A tryptophan on one strand of the target, a DUF1488 domain-containing protein from Betaproteobacteria, is the landmark of this site: the starting nanobody pairs with it backbone to backbone.

Target sequence: MTIAFPSVEAWDANRGVVAFPADDNGKRVHCAISWEALQDNFDGNDVAPLDCFRANRGAIEAKAESFIRHGRSEPDGSILIRSQDGP

Starting nanobody: QVQLQESGGGLVAAGGSLRLSCAASGNTLDIALTGWYRQAPGKERELVASINFFGSTNYADSVKGRFTISRDNAKNTVYLAMASLKPEDTAVYYCAAITLRDTEEISPRPGYMRYWGQGTQVTVSS

Co-folded model of the target and the binder:
Amino acid sequence: MTIAFPSVEAWDANRGVVAFPADDNGKRVHCAISWEALQDNFDGNDVAPLDCFRANRGAIEAKAESFIRHGRSEPDGSILIRSQDGP
Amino acid sequence: QVQLQESGGGLVAAGGSLRLSCAASGNTLDIALTGWYRQAPGKERELVASINFFGSTNYADSVKGRFTISRDNAKNTVYLAMASLKPEDTAVYYCAAITLRDTEEISPRPGYMRYWGQGTQVTVSS
Repeated sequence: MTIAFPSVEAWDANRGVVAFPADDNGKRVHCAISWEALQDNFDGNDVAPLDCFRANRGAIEAKAESFIRHGRSEPDGSILIRSQDGP
Repeated sequence: QVQLQESGGGLVAAGGSLRLSCAASGNTLDIALTGWYRQAPGKERELVASINFFGSTNYADSVKGRFTISRDNAKNTVYLAMASLKPEDTAVYYCAAITLRDTEEISPRPGYMRYWGQGTQVTVSS
């Protein structure tokens, strides 16, 4: 099972999340981490959301990978990392 | 590179319906937002509806309740279902997209869009 994360990300102000893609064996998975999770779990207070994401990319992508592998997706198939999901 | 092809335009009587399709090809996996825009003669191009990376939609006030944007990821196609059409809806309709590689912020504003289709004419007769 191969999960890869392209090095692209963008801020989605409407949802208050950083959006980033994953490829799960060639199938695109849409991932996000909330601004609250960045603040609460990744030392994101007083840091722009994208800067916080980039500084913690490895840990955030690892958590997204774990969600993909364990089938912890939203009803639409996307991955959403929330504050309650911890670092 | 993303290529976009619109279809489904035509002539329709007021009160009628049409469904526009926007087929995407190329590097479609990174599309952050796809939108429908329209331009009537002598007017500037304006947002009609958009759907972003997560499926969240945005609509111009003039079309809310009448138009619906939707997406079929398996076909890489975005649709605009238009109902209760009015003569004021007459315009060339364009599909446009931007990718995560093109922007740090996802926005439906026309100036953010990088890839544009050639347009499809919708004409609503009274």

Numbering is sequential along each chain, with no antibody scheme. That tryptophan is the target's Trp11, and its partners are Glu104 and Ile106 in the binder's CDR3. The binder's CDR2 lies across the target's Ala19 and His30, while CDR1 meets the target's Arg28. All structures and outcomes here are computed predictions, not measurements. Each trial edits the best design so far, the incumbent, and is compared with it.

Trial 1 changes the binder's Leu100 to Phe. This CDR3 leucine rests against the target's Val8 and Pro21. Once the edit is made, the binder is predicted to grip more tightly, and this design becomes the incumbent. The ring keeps both contacts and adds the target's Glu9, Ala10 and Ala19, while the binder's Phe54 picks up the target's His30. A broader side chain probably covers more of this largely nonpolar patch.

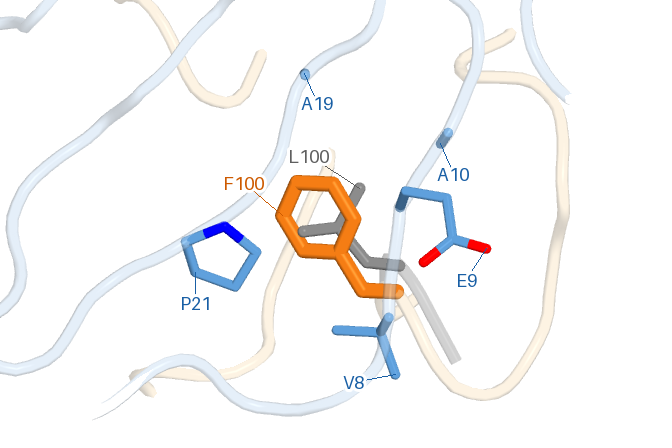
Leu100 to Phe beside the target's Val8, Ala10, Ala19 and Pro21, with the old side chain gray, the new one orange and target residues blue. Only one of the repeated predictions is pictured each time, with dashes for its possible hydrogen bonds; a bond that most other predictions lack is treated as absent in the text.

Trial 2 changes Leu29 to Trp in CDR1. The leucine lies against the target's Arg28 and hydrogen-bonds to it through the backbone. Carrying tryptophan, the binder forms a weaker predicted interaction, so leucine stays. Both Arg28 contacts survive, and the indole also reaches the target's Pro6 and Pro21. The contacts don't explain the loss.

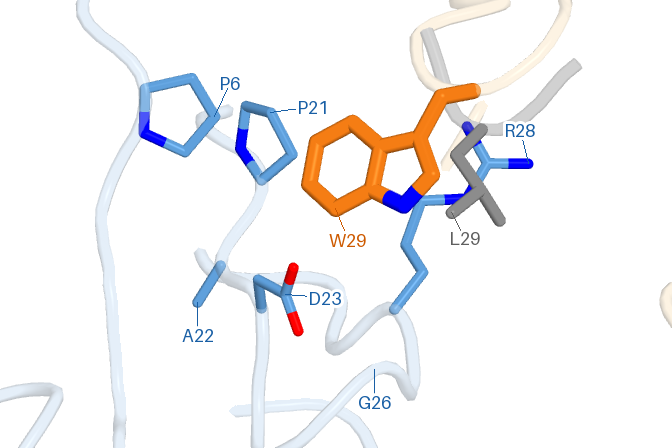
Leu29 to Trp near the target's Pro6, Pro21 and Arg28.

Trial 3 changes Ile106 to Ser. This CDR3 isoleucine touches the target's Ala10 and pairs with the backbone of Trp11. The model reports severely impaired binding, and the edit is dropped. No reliable bound arrangement emerges. Serine could make the same backbone bond, so the likely loss is the branched, nonpolar side chain, which favors an extended backbone and covers Ala10.

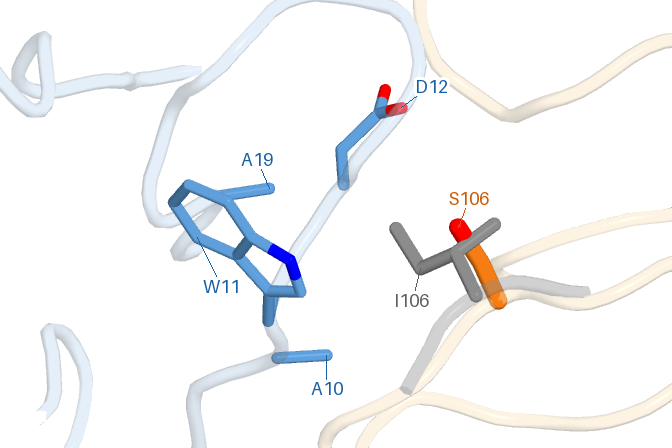
Ile106 to Ser, laid onto the earlier design's pose, near the target's Ala10 and Trp11.

Trial 4 changes Arg101 to Phe in CDR3, where the arginine leans on the target's Val8. Adding this edit should make binding much weaker, by the prediction, so arginine stays. The model cannot place the variant with confidence. One nonpolar contact hardly explains that, though arginine's flexibility or charge may help shape the loop.

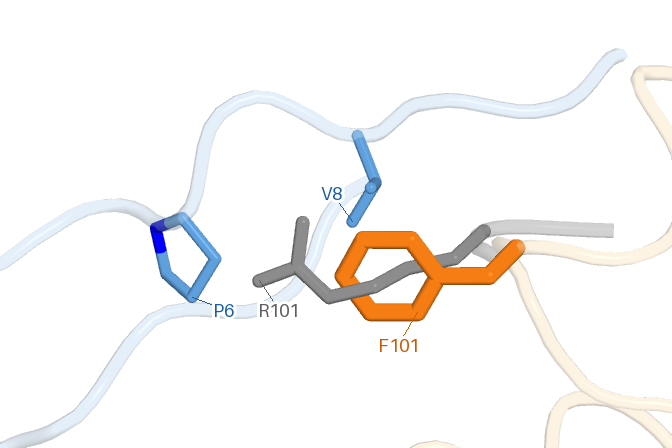
Arg101 to Phe near the target's Pro6 and Val8.

Trial 5 changes Phe53 to Arg. This CDR2 ring touches the target's Ala19, Phe20, Pro21 and His30, with a backbone hydrogen bond to His30. The edit appears highly detrimental to predicted binding and is discarded. There is no trustworthy complex to inspect, but a charged group is plausibly costly to bury on such a nonpolar surface.

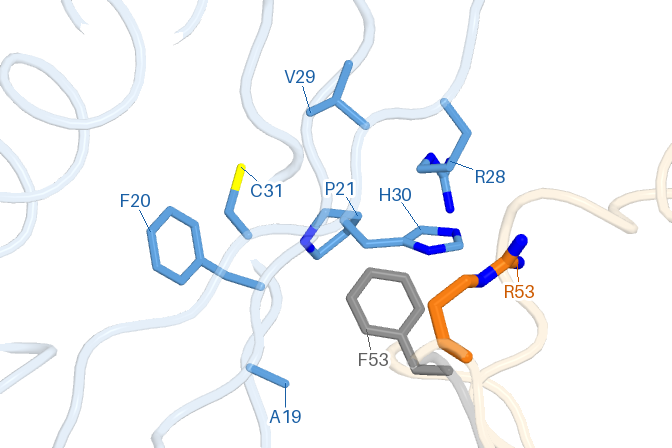
Phe53 to Arg, laid onto the earlier design's pose, near the target's Ala19, Pro21 and His30.

Trial 6 changes Thr103 to Glu in CDR3. The threonine only grazes the target's Glu9 and Ala10. With glutamate there, the binder is expected to hold the target more loosely, and the incumbent stands. Just a glancing contact with Ala10 remains. Repulsion from the target's Glu9 is a possible cause, though the contacts don't establish it.

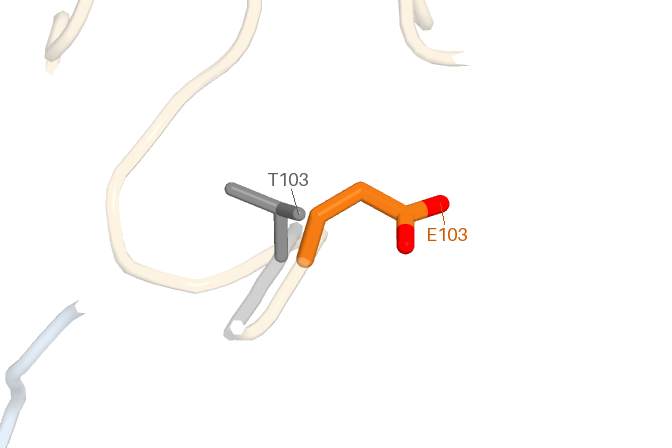
Thr103 to Glu, with no target residue close enough to be drawn.

Trial 7 changes Phe54 to Gln. This CDR2 ring spans the target's Arg15, Val17, Ala19, His30, Cys31 and Ala32. The variant's modelled interaction is weaker than the incumbent's, so it is set aside. Glutamine keeps only Arg15, and the binder's Phe53 loses the target's Ala19 too. A slim polar chain apparently cannot cover this stretch of strands as a flat ring does.

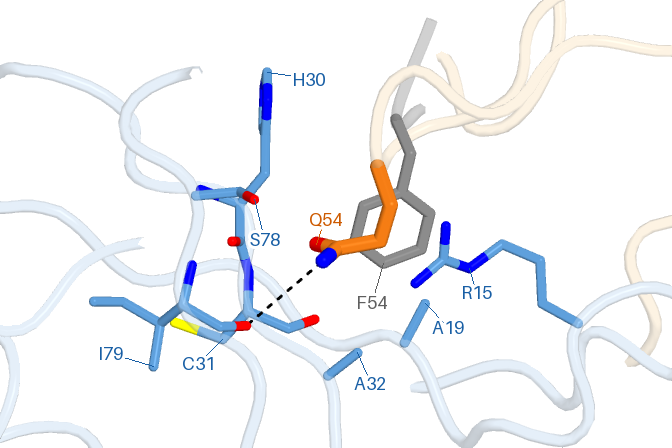
Phe54 to Gln near the target's Arg15, Ala19, His30 and Ala32.

Trial 8 changes Phe53 to Leu, replacing the ring that lies on the target's Ala19, Phe20, Pro21 and His30. The model returns improved binding, making this the new incumbent. Leucine touches only His30, without the backbone hydrogen bond, and the binder's Phe54 trades the target's Val17 for Ser78. The shorter contact list doesn't explain the gain. Perhaps a smaller hydrophobic residue fits more comfortably alongside the binder's Phe100, which also covers Ala19 and Pro21.

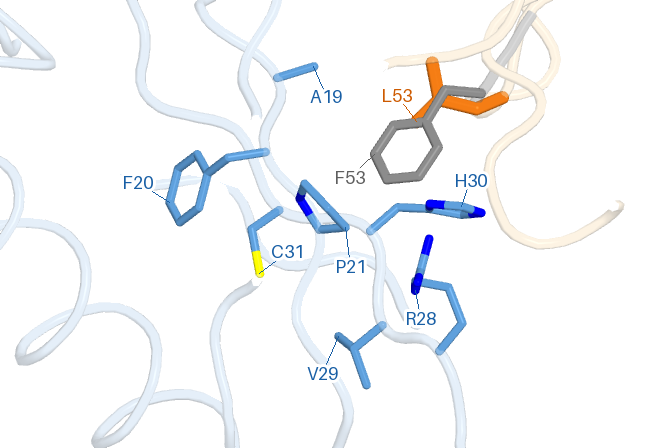
Phe53 to Leu near the target's Ala19, Phe20, Pro21 and His30.

Trial 9 changes Glu105 to Met in CDR3. The glutamate just brushes the target's Ala10 and Trp11. This edit should leave predicted binding about the same, and the incumbent keeps its glutamate. Methionine does settle against Trp11, but the position may be too peripheral for that to matter.

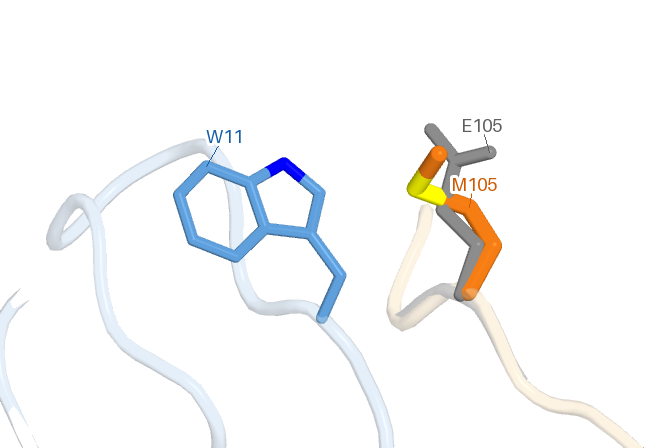
Glu105 to Met beside the target's Trp11.

Trial 10 tries Ile106 to Ser again, now with Leu53 in the binder. The isoleucine still covers the target's Ala10 and bonds to the Trp11 backbone. The edit appears very damaging to computed binding and is not kept. Again the model finds no convincing placement, which suggests the need for this side chain persists despite the change in CDR2.

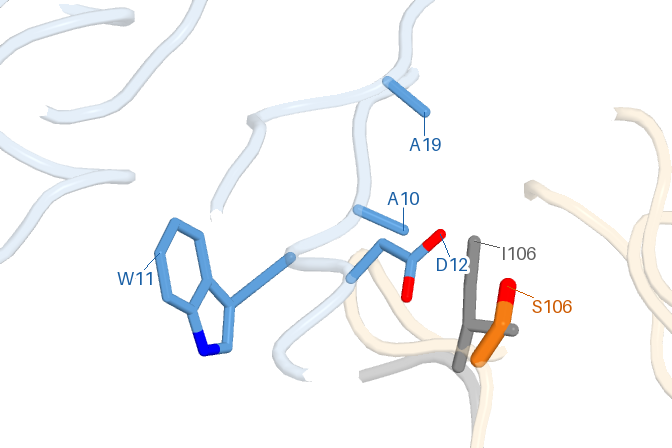
Ile106 to Ser, laid onto the earlier design's pose, with the target's Ala10, Trp11, Asp12 and Ala19.

Trial 11 changes Leu53 to Thr, where the leucine's sole partner is the target's His30. Once it is made, the predicted grip is far looser, so leucine stays. Threonine still touches His30, but the binder's Phe100 loses the target's Glu9 and Pro21. Position 53 may therefore help seat CDR3, a job that suits Leu or Phe better than a short polar residue or a charged one.

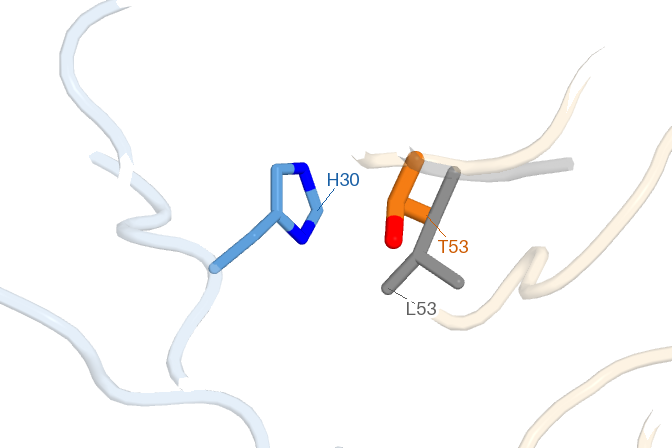
Leu53 to Thr beside the target's His30.

Trial 12 changes Asp30 to Trp in CDR1. The aspartate forms a salt bridge with the target's Arg28. Carrying this edit, the binder has a much weaker predicted interaction, and the incumbent is retained. The model gives no dependable complex. Tryptophan removes the charge and adds bulk, and this trial alone cannot separate the two.

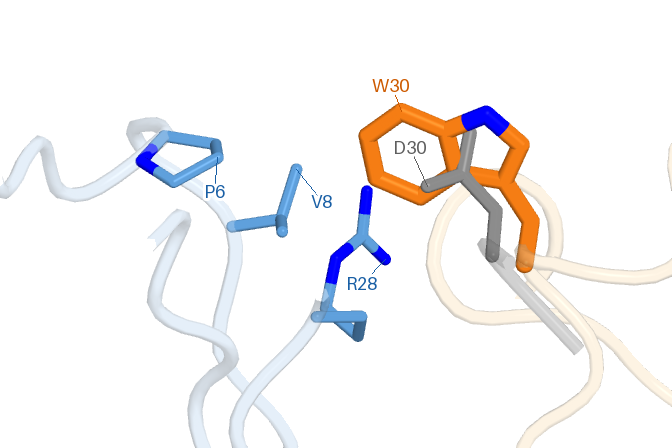
Asp30 to Trp near the target's Pro6, Val8 and Arg28.

Trial 13 changes Leu29 to Gly, removing the side chain that lies against the target's Arg28. The computed result is impaired binding, so the edit is dropped. The backbone hydrogen bond to Arg28 persists, but the side-chain contact is gone. Leucine probably contributes by covering the arginine and by restraining the loop more than glycine can.

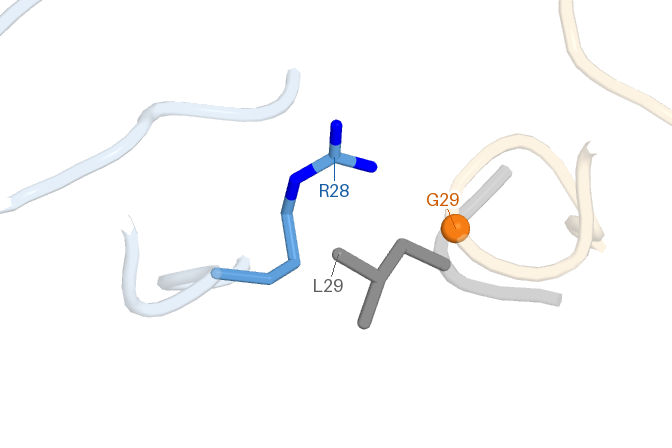
Leu29 to Gly beside the target's Arg28.

Trial 14 changes Asp30 to Ser, at the salt bridge with the target's Arg28. Binding is expected to become far weaker, and aspartate stays. The variant cannot be positioned reliably. Since small serine and large tryptophan both fare badly, the lost negative charge is the likeliest common cause.

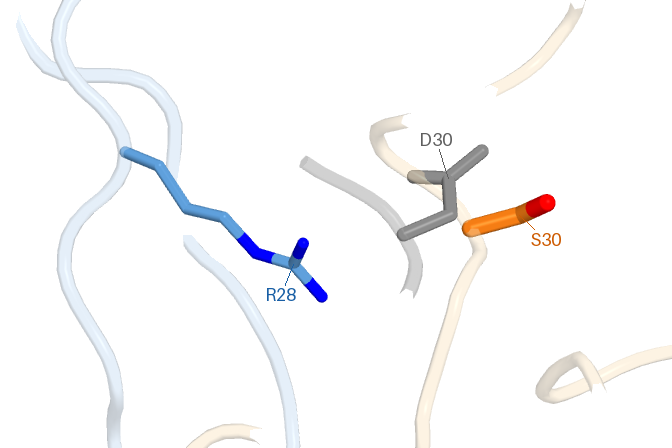
Asp30 to Ser beside the target's Arg28.

Trial 15 changes Phe54 to Trp. The phenylalanine currently touches the target's Arg15, Ala19, His30, Cys31, Ala32 and Ser78. The edit appears beneficial to predicted binding and gives a new incumbent. Tryptophan keeps all of these except Cys31 and hydrogen-bonds to the target's Asp12, while the binder's Asn52 loses its own bond to Asp12. The binder's Glu105 also comes to rest on the target's Trp11. The indole likely suits this spot by combining a broad face with a hydrogen-bond donor.

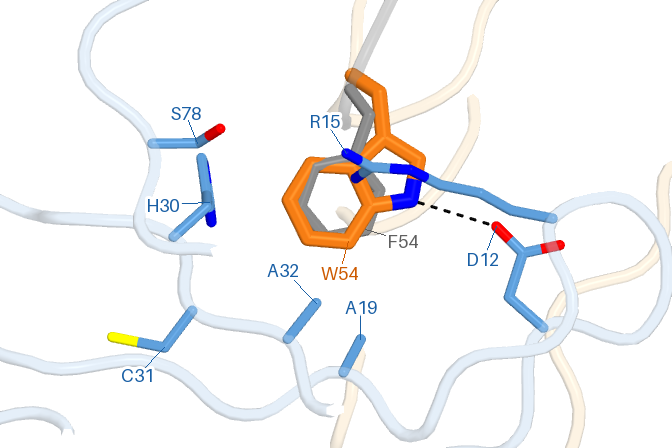
Phe54 to Trp among the target's Asp12, Arg15, Ala19, His30, Ala32 and Ser78.

Trial 16 revisits Leu29 to Trp, now with Leu53 and Trp54 in the binder. The leucine still makes its side-chain and backbone contacts with the target's Arg28. With this edit, the modelled grip is far looser, and the incumbent stands. This time no credible complex is predicted. The indole may be too bulky here, though the contacts don't show why the penalty has grown.

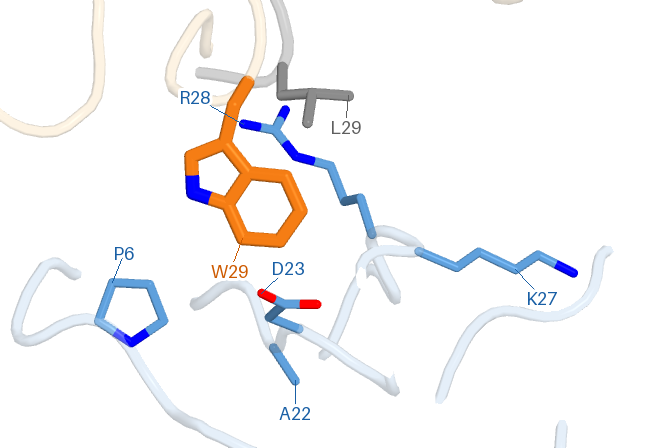
Leu29 to Trp near the target's Pro6, Asp23 and Arg28.

The best design overall is the one from trial 15, carrying Leu100 to Phe, Phe53 to Leu and Phe54 to Trp. Its interface is modelled with confidence, and its predicted binding is far better than the starting nanobody's.

Final sequence: QVQLQESGGGLVAAGGSLRLSCAASGNTLDIALTGWYRQAPGKERELVASINLWGSTNYADSVKGRFTISRDNAKNTVYLAMASLKPEDTAVYYCAAITFRDTEEISPRPGYMRYWGQGTQVTVSS

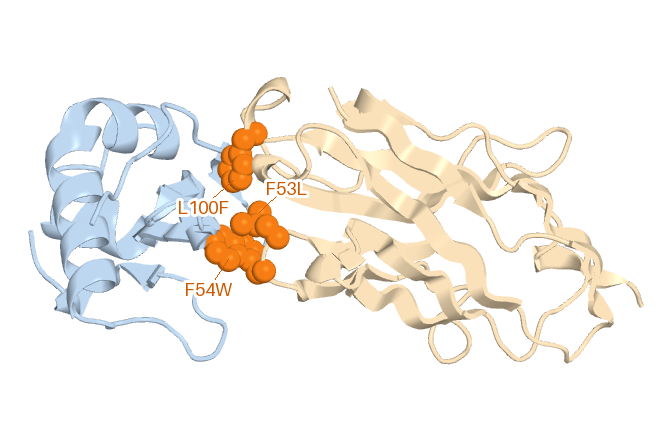
The whole final complex, with the target pale blue, the binder pale orange and the side chains that differ from the start as orange spheres.

For this target, the predictions favor two aromatic side chains on the binder: Phe100 over the target's Val8, Ala10, Ala19 and Pro21, and Trp54 across Arg15, Ala19, His30 and Ala32, within bonding reach of Asp12. Binder position 53 does best with a medium-sized hydrophobic residue, leucine. The target's Arg28 calls for an acid at binder position 30 and a moderate nonpolar side chain at 29.

In CDR3, the predictions favor keeping Arg101 and Ile106, while position 105 accepts Glu or Met. The binder's Glu104 pairs with the target's Trp11, touches Leu50 and forms a salt bridge with Arg54, but its contribution is untested. The binder edits to avoid, by these predictions, are polar or charged residues at 53, Gln at 54, loss of the charge at 30, Gly or Trp at 29, Phe at 101, Glu at 103 and Ser at 106.